Recognition of a Rieske domain protein by a designed minibinder

A proline in an exposed loop stood in the middle of the site, offering a binder a rigid, nonpolar ring to lean on and a backbone carbonyl to hydrogen bond with. It belonged to the target, a Rieske domain-containing protein from unclassified Candidatus Rokubacteria, whose sequence here may be one domain of the whole. All structures and binding effects described below were computed, and none was checked by experiment.

Target sequence: MQDATRRDTWVRIGAVDRFEAGRITPVPLEWPTRAPDGPRTRLSVYVRRNADGSFVVFHGRCPDTGAPLAWDPRTERFFCPCRGSVFDREGRVLAGPAPRPLDRHRWKVEAGVLYAGRISGQEGPAFPLAV

Starting binder, 94 residues: SDREELRRLVEELRELQERDPEEYERKFGRLEFPGGAILPYFDPEDLAMYVQFLLRRSPEAREILRRLRRAARQPGGDEEARRAMRRLRDLLMQ

The predicted pose of the binder on its target:
Amino acid sequence: MQDATRRDTWVRIGAVDRFEAGRITPVPLEWPTRAPDGPRTRLSVYVRRNADGSFVVFHGRCPDTGAPLAWDPRTERFFCPCRGSVFDREGRVLAGPAPRPLDRHRWKVEAGVLYAGRISGQEGPAFPLAV
Amino acid sequence: SDREELRRLVEELRELQERDPEEYERKFGRLEFPGGAILPYFDPEDLAMYVQFLLRRSPEAREILRRLRRAARQPGGDEEARRAMRRLRDLLMQ
């Protein structure tokens, strides 16, 4: 039996009108740790607003190394300088050793405000990495 | 050793971040790339990861590491910190 009492954590990103359709915008966030009164951790996401008003919220760390990703709007590429992984605007791997596409966060909109949740489909430790 | 110096960088940056978060943010808290791209806020460990990877690729990276450590320990010196961060950005873009 899985533990039925699990609190989802939602972190405010900002008003939806802040985000222009088709643009990818870096947003620094502060995430709570697993302890509710514990220290918060800074972790950035990349927000894309689609033309239909939906969103993609990319995790801001490379799936290969855990290092922060950069986004270059001129080439429309994410890249990680560590081992040279390059990703397209959908987060798909174009080059380099990354073992999977960019991770994505769950998201929701409430009263015109966008929120980020946990990474979709993962049940591992909350980011950031414990170092 | 490089590993030891990277650990010292993280320790010095964490101390600054705890002591004066506004100074940390001004000196080290983000990178802006040509064309408006921004590396968002990152923790001291993240900055050290970038330096570590550059140490494998660039002979200049050790000098960048030393400049970042000096900027982390020195009161004031915002311009020196930003100059080192911009050079780090330029190496990352090569």
């Amino acid at each position: 039996m899985q533990d039925a009492t699990r609190r989802d954590t939602w972190v405010r990103i900002g008003a939806v009108d802040r985000f222009e359709a088709g643009r990818i915008t870096p947003v620094p966030l502060e995430w709570p740790t697993r302890a509710p009164d514990g220290p918060r951790t800074r972790l950035s996401v990349y927000v894309r607003r689609n033309a239909d008003g939906s969103f993609v919220v990319f995790h801001g760390r490379c799936p290969d190394t855990g290092a922060p990703l950069a986004w270059d709007p001129r080439t429309e590429r994410f890249f990680c300088p560590c081992r040279g992984s390059v990703f397209d605007r959908e987060g798909r791997v174009l080059a380099g050793p990354a073992p999977r596409p960019l991770d994505r966060h769950r998201w929701k909109v409430e009263a015109g405000v966008l929120y980020a949740g946990r990474i979709s489909g993962q049940e591992g430790p909350a980011f950031p990495l414990a170092v | 050793s490089d590993r030891e110096e990277l650990r010292r960088l993280v320790e010095e940056l964490r101390e600054l971040q705890e002591r004066d978060p506004e100074e940390y943010e001004r000196k080290f808290g983000r990178l802006e790339f040509p064309g408006g791209a921004i590396l968002p806020y990152f923790d001291p460990e993240d900055l050290a990861m970038y330096v570590q990877f550059l140490l494998r690729r660039s002979p200049e990276a050790r000098e960048i590491l030393r400049r970042l450590r000096r900027a982390a320990r020195q009161p004031g010196g915002d311009e020196e910190a930003r100059r080192a961060m911009r050079r780090l950005r330029d190496l990352l873009m090569q």

The proline was the target's P68. In the starting model, the binder's second strand laid L39 against it and target A70, while binder A37 met target D72 and binder P40 met target P26 and S44. The binder's third helix supplied D46, which formed a salt bridge with target R61, and Y50, which hydrogen bonded to the backbone of P68. From the same helix, M49 covered target G66 and A67, and F53 covered target T65 and C82. Each design below was made from the best design so far and compared with it. All mutations were in the binder.

1. The design with Y41R and Y50L came out behind the starting binder in the prediction. Y41, in the loop after the second strand, had rested on target P28 and R42, and Y50 had lain against target P68 and P81 while making its hydrogen bond. The variant could not be placed reliably on the target. Leucine has no hydroxyl to offer, and arginine would bring a positive charge near R42, so either mutation could have been responsible. Neither was kept.

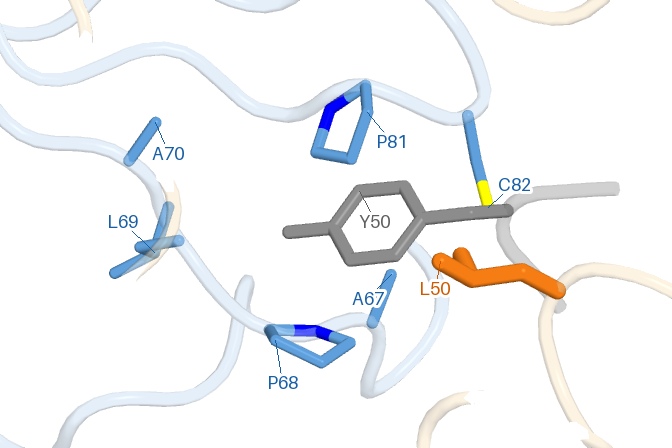
Binder mutation Y50L beside target P68, A70 and P81, with the old side chain gray, the new one orange and the target's residues blue. These views use one predicted model apiece and draw its polar contacts as dashes; the discussion ignores those that don't recur across predictions.

2. Y50W with R57M was predicted to impair binding. R57, farther along the third helix, had only grazed target P81, so Y50 had more to lose. Tryptophan is aromatic, but it is bulkier than tyrosine and holds its hydrogen bond donor in a different place. That may have spoiled the fit against P68, although the model gave no dependable arrangement to inspect and R57M may have contributed. The starting binder remained the best design so far.

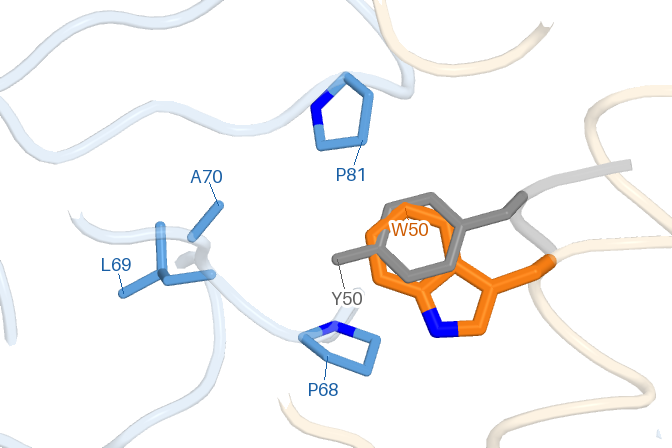
Binder mutation Y50W near target P68, L69, A70 and P81.

3. I38M left the ranking about where it was. In the second strand, isoleucine had brushed target P26 and Y46, and methionine brushed target Y46 and W71 instead. One marginal nonpolar contact had apparently been exchanged for another, and the mutation was not adopted.

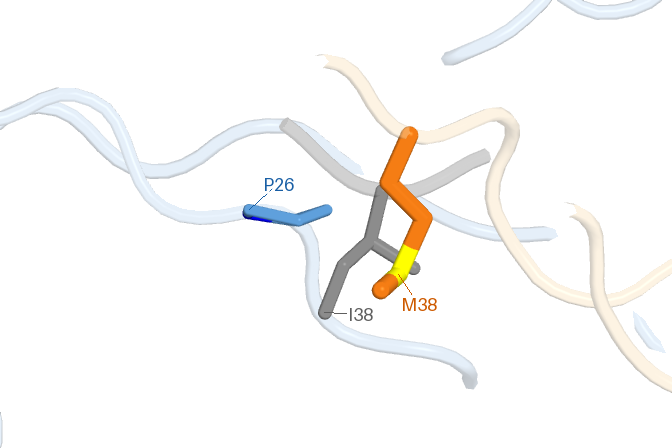
Binder mutation I38M near target P26.

4. With D43S, the design scored roughly level with the starting binder. This loop aspartate had made only slight contact with target R42, and serine made no lasting contact with the target. Opposite charges can attract, but so loose a pairing seemed to contribute little. D43 stayed.

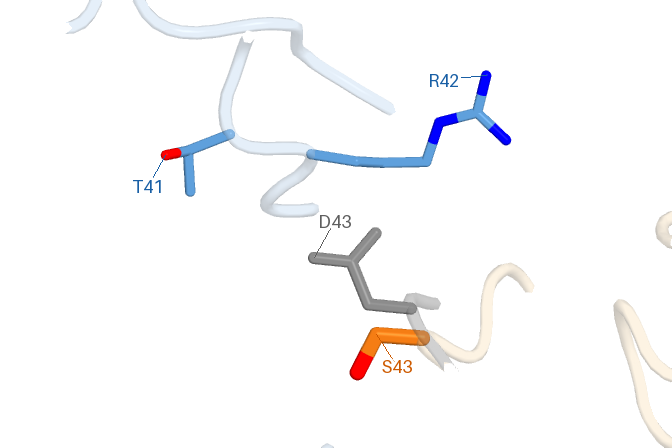
Binder mutation D43S near target T41 and R42.

5. F42Y was superior to the starting binder by the score. The loop phenylalanine had had no consistent partner on the target, whereas tyrosine lightly touched target R42 and P68. The added hydroxyl makes the ring better suited to a partly exposed position, but such faint contacts did not clearly account for the gain. This became the best design so far.

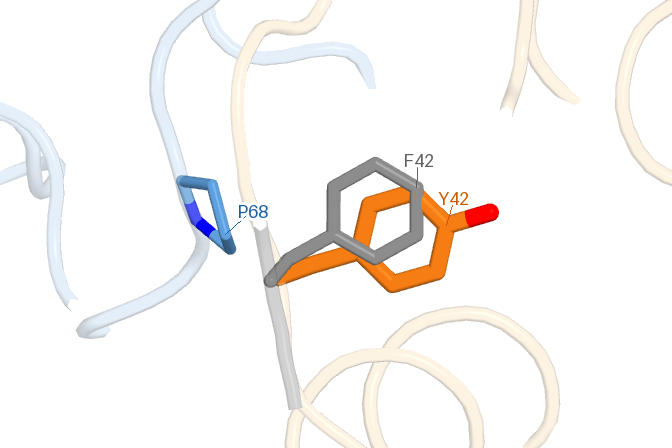
Binder mutation F42Y near target P68.

6. I38E ranked worse than the F42Y design. In that design, the main chain of I38 had hydrogen bonded to the main chain of target W71, as neighboring strands do in a sheet. With glutamate, the bond disappeared and only glancing contacts with target A70 and W71 remained. A side chain takes no direct part in such a bond, so the mutation presumably changed how the strand lay. It was set aside.

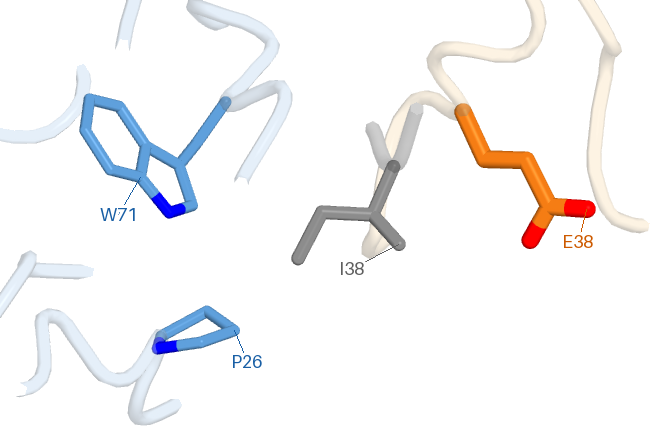
Binder mutation I38E near target P26 and W71.

7. I38E together with L39V was predicted to improve binding. Here E38 retained the main-chain bond to target W71, and V39 covered target P68 and A70 as leucine had. Elsewhere, binder F33 settled on target A70 and binder Y41 gained packing and a hydrogen bond with target E30, while binder M49 left target G66. Since I38E alone had been unfavorable, valine made the difference in the presence of glutamate. It is shorter than leucine and favors strand geometry, which may have let the strand sit more closely. L39V was not examined alone, and both mutations were carried forward.

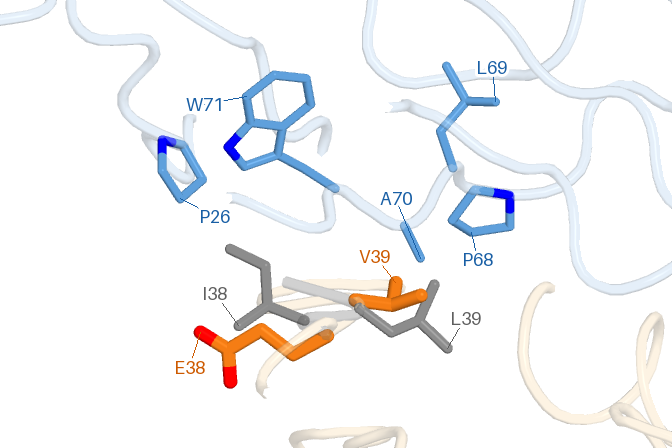
Binder mutations I38E and L39V beside target P68, A70 and W71.

8. The pair P40Y and F53Y scored far below the best design so far. P40 had by then been only skimming target P26, S44 and Y46, and tyrosine lay more fully against P26. F53 had spanned target T65, C82 and R83, whereas Y53 kept only C82, adding a hydrogen bond to its backbone. Binder Y41 also lost its hold on target E30 and its hydrogen bond to target R42. Removing the proline may have rearranged the adjacent loop, but the two effects could not be separated. A new hydrogen bond had not ensured a better design, and both mutations were dropped.

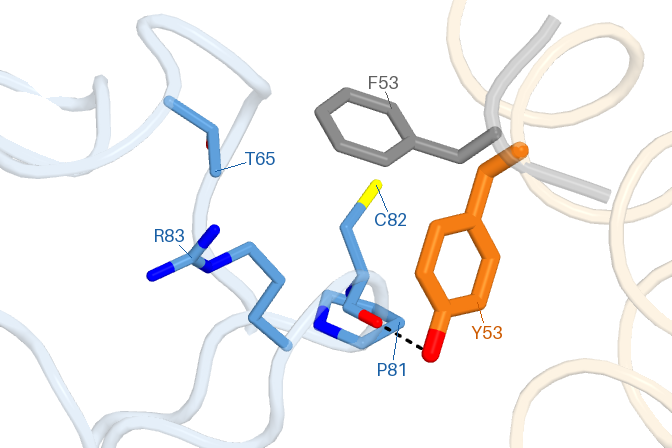
Binder mutation F53Y among target T65, P81, C82 and R83.

9. E38L came out far behind in the prediction. The main-chain bond to target W71 survived, and the backbone of L38 gained another to target Y46. However, the binder shifted on the target, and its Y41 lost the contact with target E30 and the hydrogen bond to target R42. The displacement seemed to cost more than the new bond returned. No simple preference for charge followed, because isoleucine had outranked glutamate when position 39 was leucine. E38 was retained.

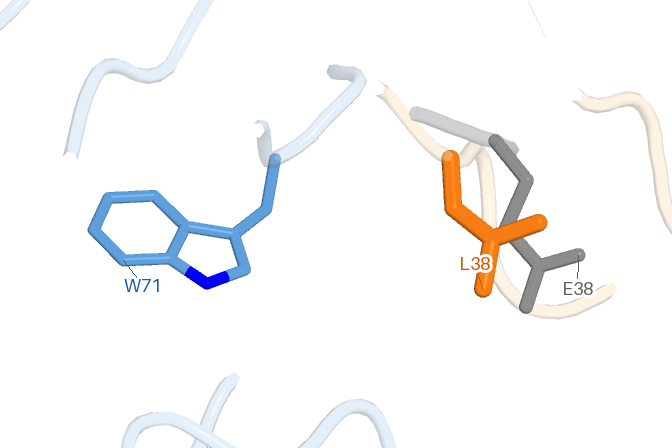
Binder mutation E38L next to target W71.

10. A37I combined with D46W was greatly inferior by the score. The small A37 had fitted against target D72 and F79, and D46 had paired with target R61 while touching P68. No trustworthy complex emerged for the variant. Both mutations added bulk at close contacts, and one also removed a salt bridge, so crowding and lost charge pairing were both plausible causes. Neither mutation was carried forward.

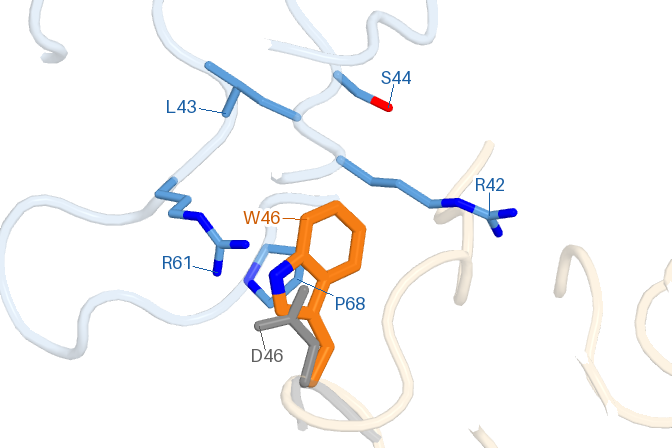
Binder mutation D46W, with the variant laid onto the earlier design's pose, near target R42, S44, R61 and P68.

11. The design carrying V39Y and Y50M ranked much worse. V39 had sat on target P68 and A70, and Y50 had covered target P68, P81 and C82 and bonded to the P68 backbone. The position of the mutated binder was too uncertain to interpret. Tyrosine may have been too large for the place of valine, and methionine lacked both the ring and the hydroxyl of Y50. Like leucine and tryptophan before it, methionine had been introduced alongside another mutation, so the case for Y50 was suggestive only. The design was discarded.

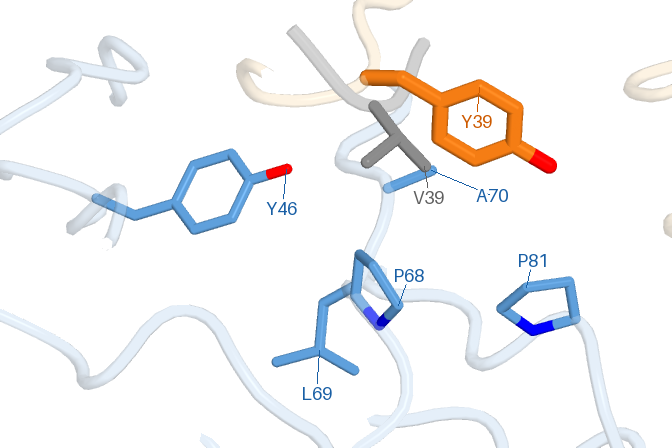
Binder mutation V39Y near target Y46, P68, A70 and P81.

12. R14A with A37T was predicted to impair binding severely. R14, in the first helix, had just reached target P39, and A37 had rested on target D72 and F79. Neither replacement held a steady contact. Binder F33 came away from target A70 and F79, and binder Y41 lost its hydrogen bond to target E30, although binder P40 gained packing on target Y46. Threonine, like isoleucine, branches close to the backbone and may have pushed this end of the strand away, though R14A could not be excluded as a cause. Both were rejected.

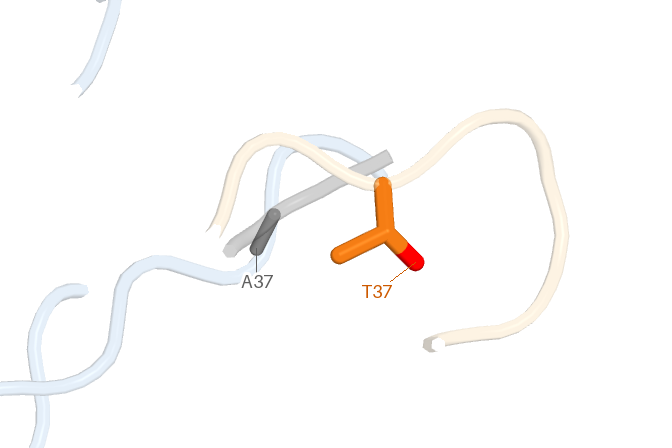
Binder mutation A37T, with the old binder laid onto the new pose and no target residue close enough to be drawn.

13. Y41F came out ahead in the prediction. Y41 had lain against target P28, E30 and R42 and hydrogen bonded to the last two, whereas F41 merely grazed target P68. Binder D43 also lost a hydrogen bond to the backbone of target R42. In return, binder Y42 packed against target P26 and hydrogen bonded to its backbone, and binder V39 reached target L69. Removing one hydroxyl appeared to have let the loop resettle, with the neighboring tyrosine taking over as its anchor. The mutated residue had lost contacts, yet this became the best design so far.

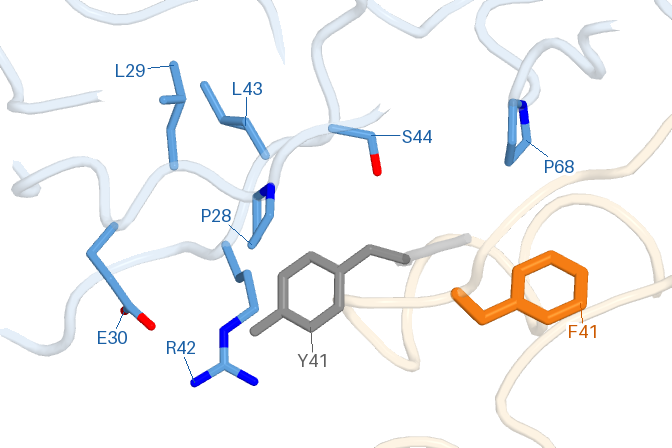
Binder mutation Y41F near target P28, E30, R42 and P68.

14. Y42E and M49Q together scored far below the Y41F design. Binder Y42 had been lying across target P26, V27, P28, R42 and S44, and glutamate held none of these, despite the positive charge of R42. M49 had covered target R61, G66 and A67, whereas glutamine only skirted R61 and P68. Binder F33 lost target A70 as well. Both mutations put strongly polar groups in place of good packing surfaces, which probably explained the decline, though their shares were unknown. Y42 and M49 stayed.

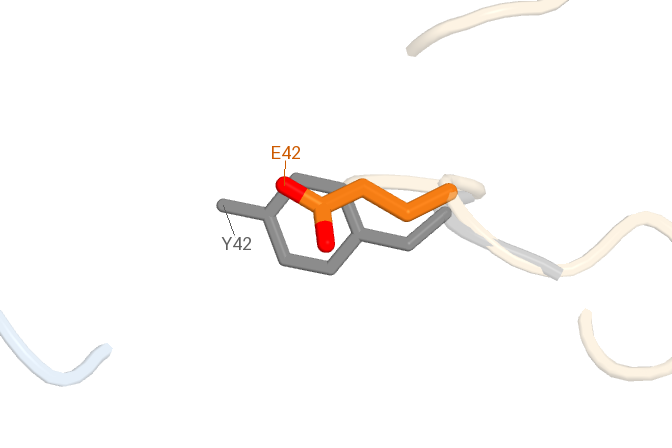
Binder mutation Y42E, with the old binder laid onto the new pose and no target residue near enough to appear.

15. Y42F with D43E was inferior by the score. Without the hydroxyl, binder residue 42 lost its hydrogen bond to the backbone of target P26 and packed only on target V27 and P28. The longer E43 kept its contact with target R42 and added a salt bridge to it. The result agreed with the earlier gain from F42Y alone, suggesting that the hydroxyl was worth more than the extra charge pair. Neither mutation was kept.

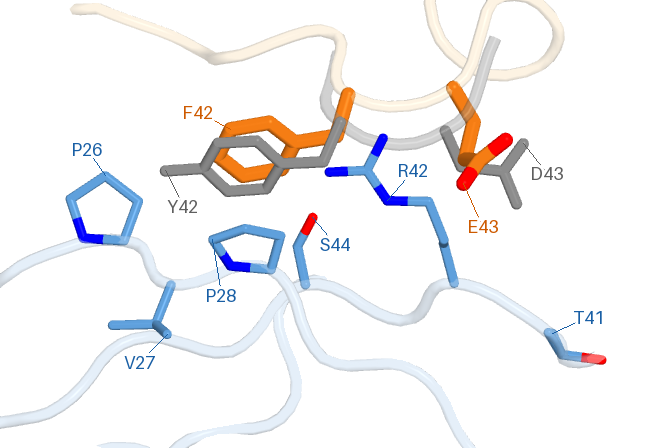
Binder mutations Y42F and D43E near target P26, V27, P28 and R42.

16. On its own, D46W ranked far worse than the best design so far. Tryptophan spread over target L43, S44, G60, R61 and P68, but could not replace the salt bridge to R61. New contacts also appeared between the backbone of binder G35 and target R74, and between binder Q52 and target L129. The broader contact did not compensate, which implied that this position called for a small, negatively charged side chain. D46 was retained.

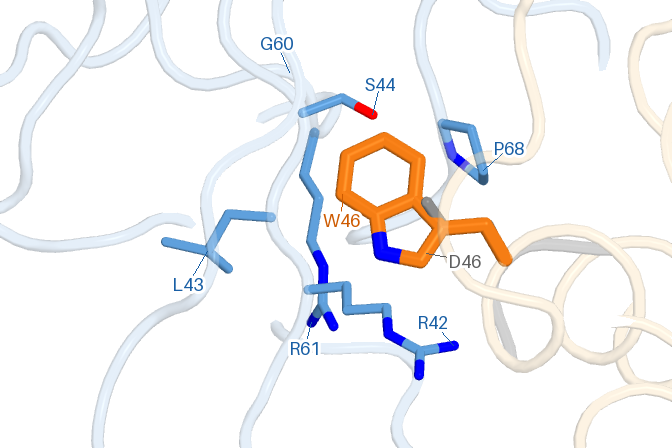
Binder mutation D46W among target L43, S44, G60, R61 and P68.

17. The design with L31M and A37G scored above the best design so far. Position 31, in the first strand, had no stable target contact with either side chain. A37 had packed on target D72, whereas glycine lightly touched target W71, D72 and F79. Binder E45, in the third helix, gained a contact with target L129. Relief of crowding at position 37 would fit the poor showing of the isoleucine and threonine designs, but L31M might also have acted through the binder's fold. Both mutations were carried forward.

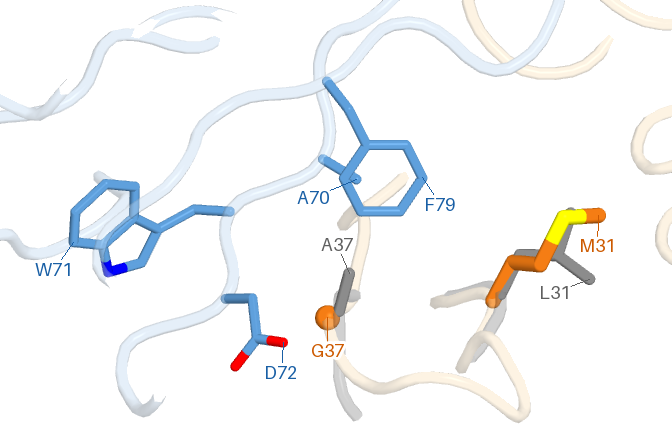
Binder mutations A37G and L31M, shown with target A70, W71, D72 and F79.

18. E45H with Q52Y came out behind in the prediction. Histidine moved from the glutamate's partner, target L129, to target V131. Tyrosine packed on L129, where Q52 had only brushed target A130 and V131. Binder F53 gained target T65, but binder M49 lost target A130 and binder L92 lost target P81. Rearranging contacts at the target's tail may have disturbed more useful packing nearby, although the exchange did not settle the cause. Neither mutation was adopted.

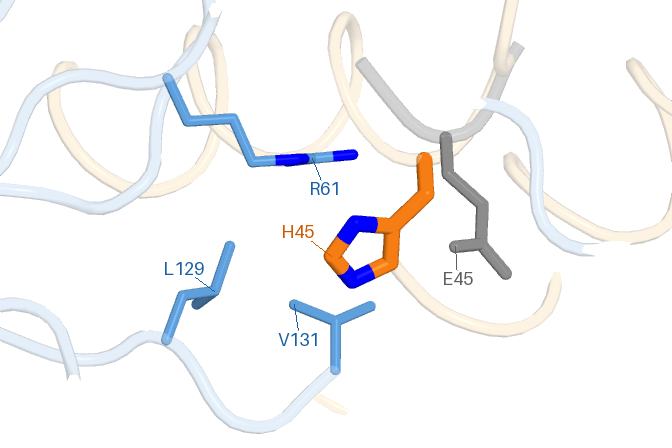
Binder mutation E45H near target R61, L129 and V131.

The best design overall was design 17, which carried L31M, A37G, I38E, L39V, Y41F and F42Y. It ranked far better than the starting binder, and its interface was predicted with confidence.

Final binder: SDREELRRLVEELRELQERDPEEYERKFGRMEFPGGGEVPFYDPEDLAMYVQFLLRRSPEAREILRRLRRAARQPGGDEEARRAMRRLRDLLMQ

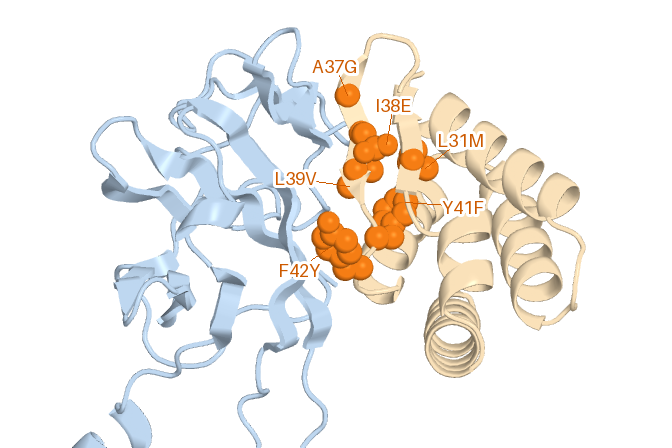
The whole final complex, with the target pale blue, the binder pale orange and the side chains that differ from the start shown as orange spheres.

The predictions favored a binder that enclosed target P68 between a strand and a helix. On the strand, this meant a compact valine at 39 over target P68, L69 and A70, paired with a glutamate at 38 whose main chain bonded to target W71. The best designs had glycine or alanine at 37. On the helix, the favored residues were aspartate at 46 for target R61, tyrosine at 50 for the ring and backbone of P68, and nonpolar M49 and F53 for the target surfaces around A67 and C82. In the loop between, the models preferred phenylalanine at 41 and a tyrosine at 42 that bonded to the backbone of target P26. Binder F33 and L92 added nonpolar cover at target P81, while binder Q17 hydrogen bonded to target R42.

The clearest things to avoid were tryptophan at 46 and, beside V39, leucine at 38. Evidence from paired mutations also weighed against branched side chains at 37, a large ring at 39, and replacing P40, Y42, M49, Y50 or F53. Extra bulk or an extra polar bond was no advantage in the predictions when it came at the expense of these anchors.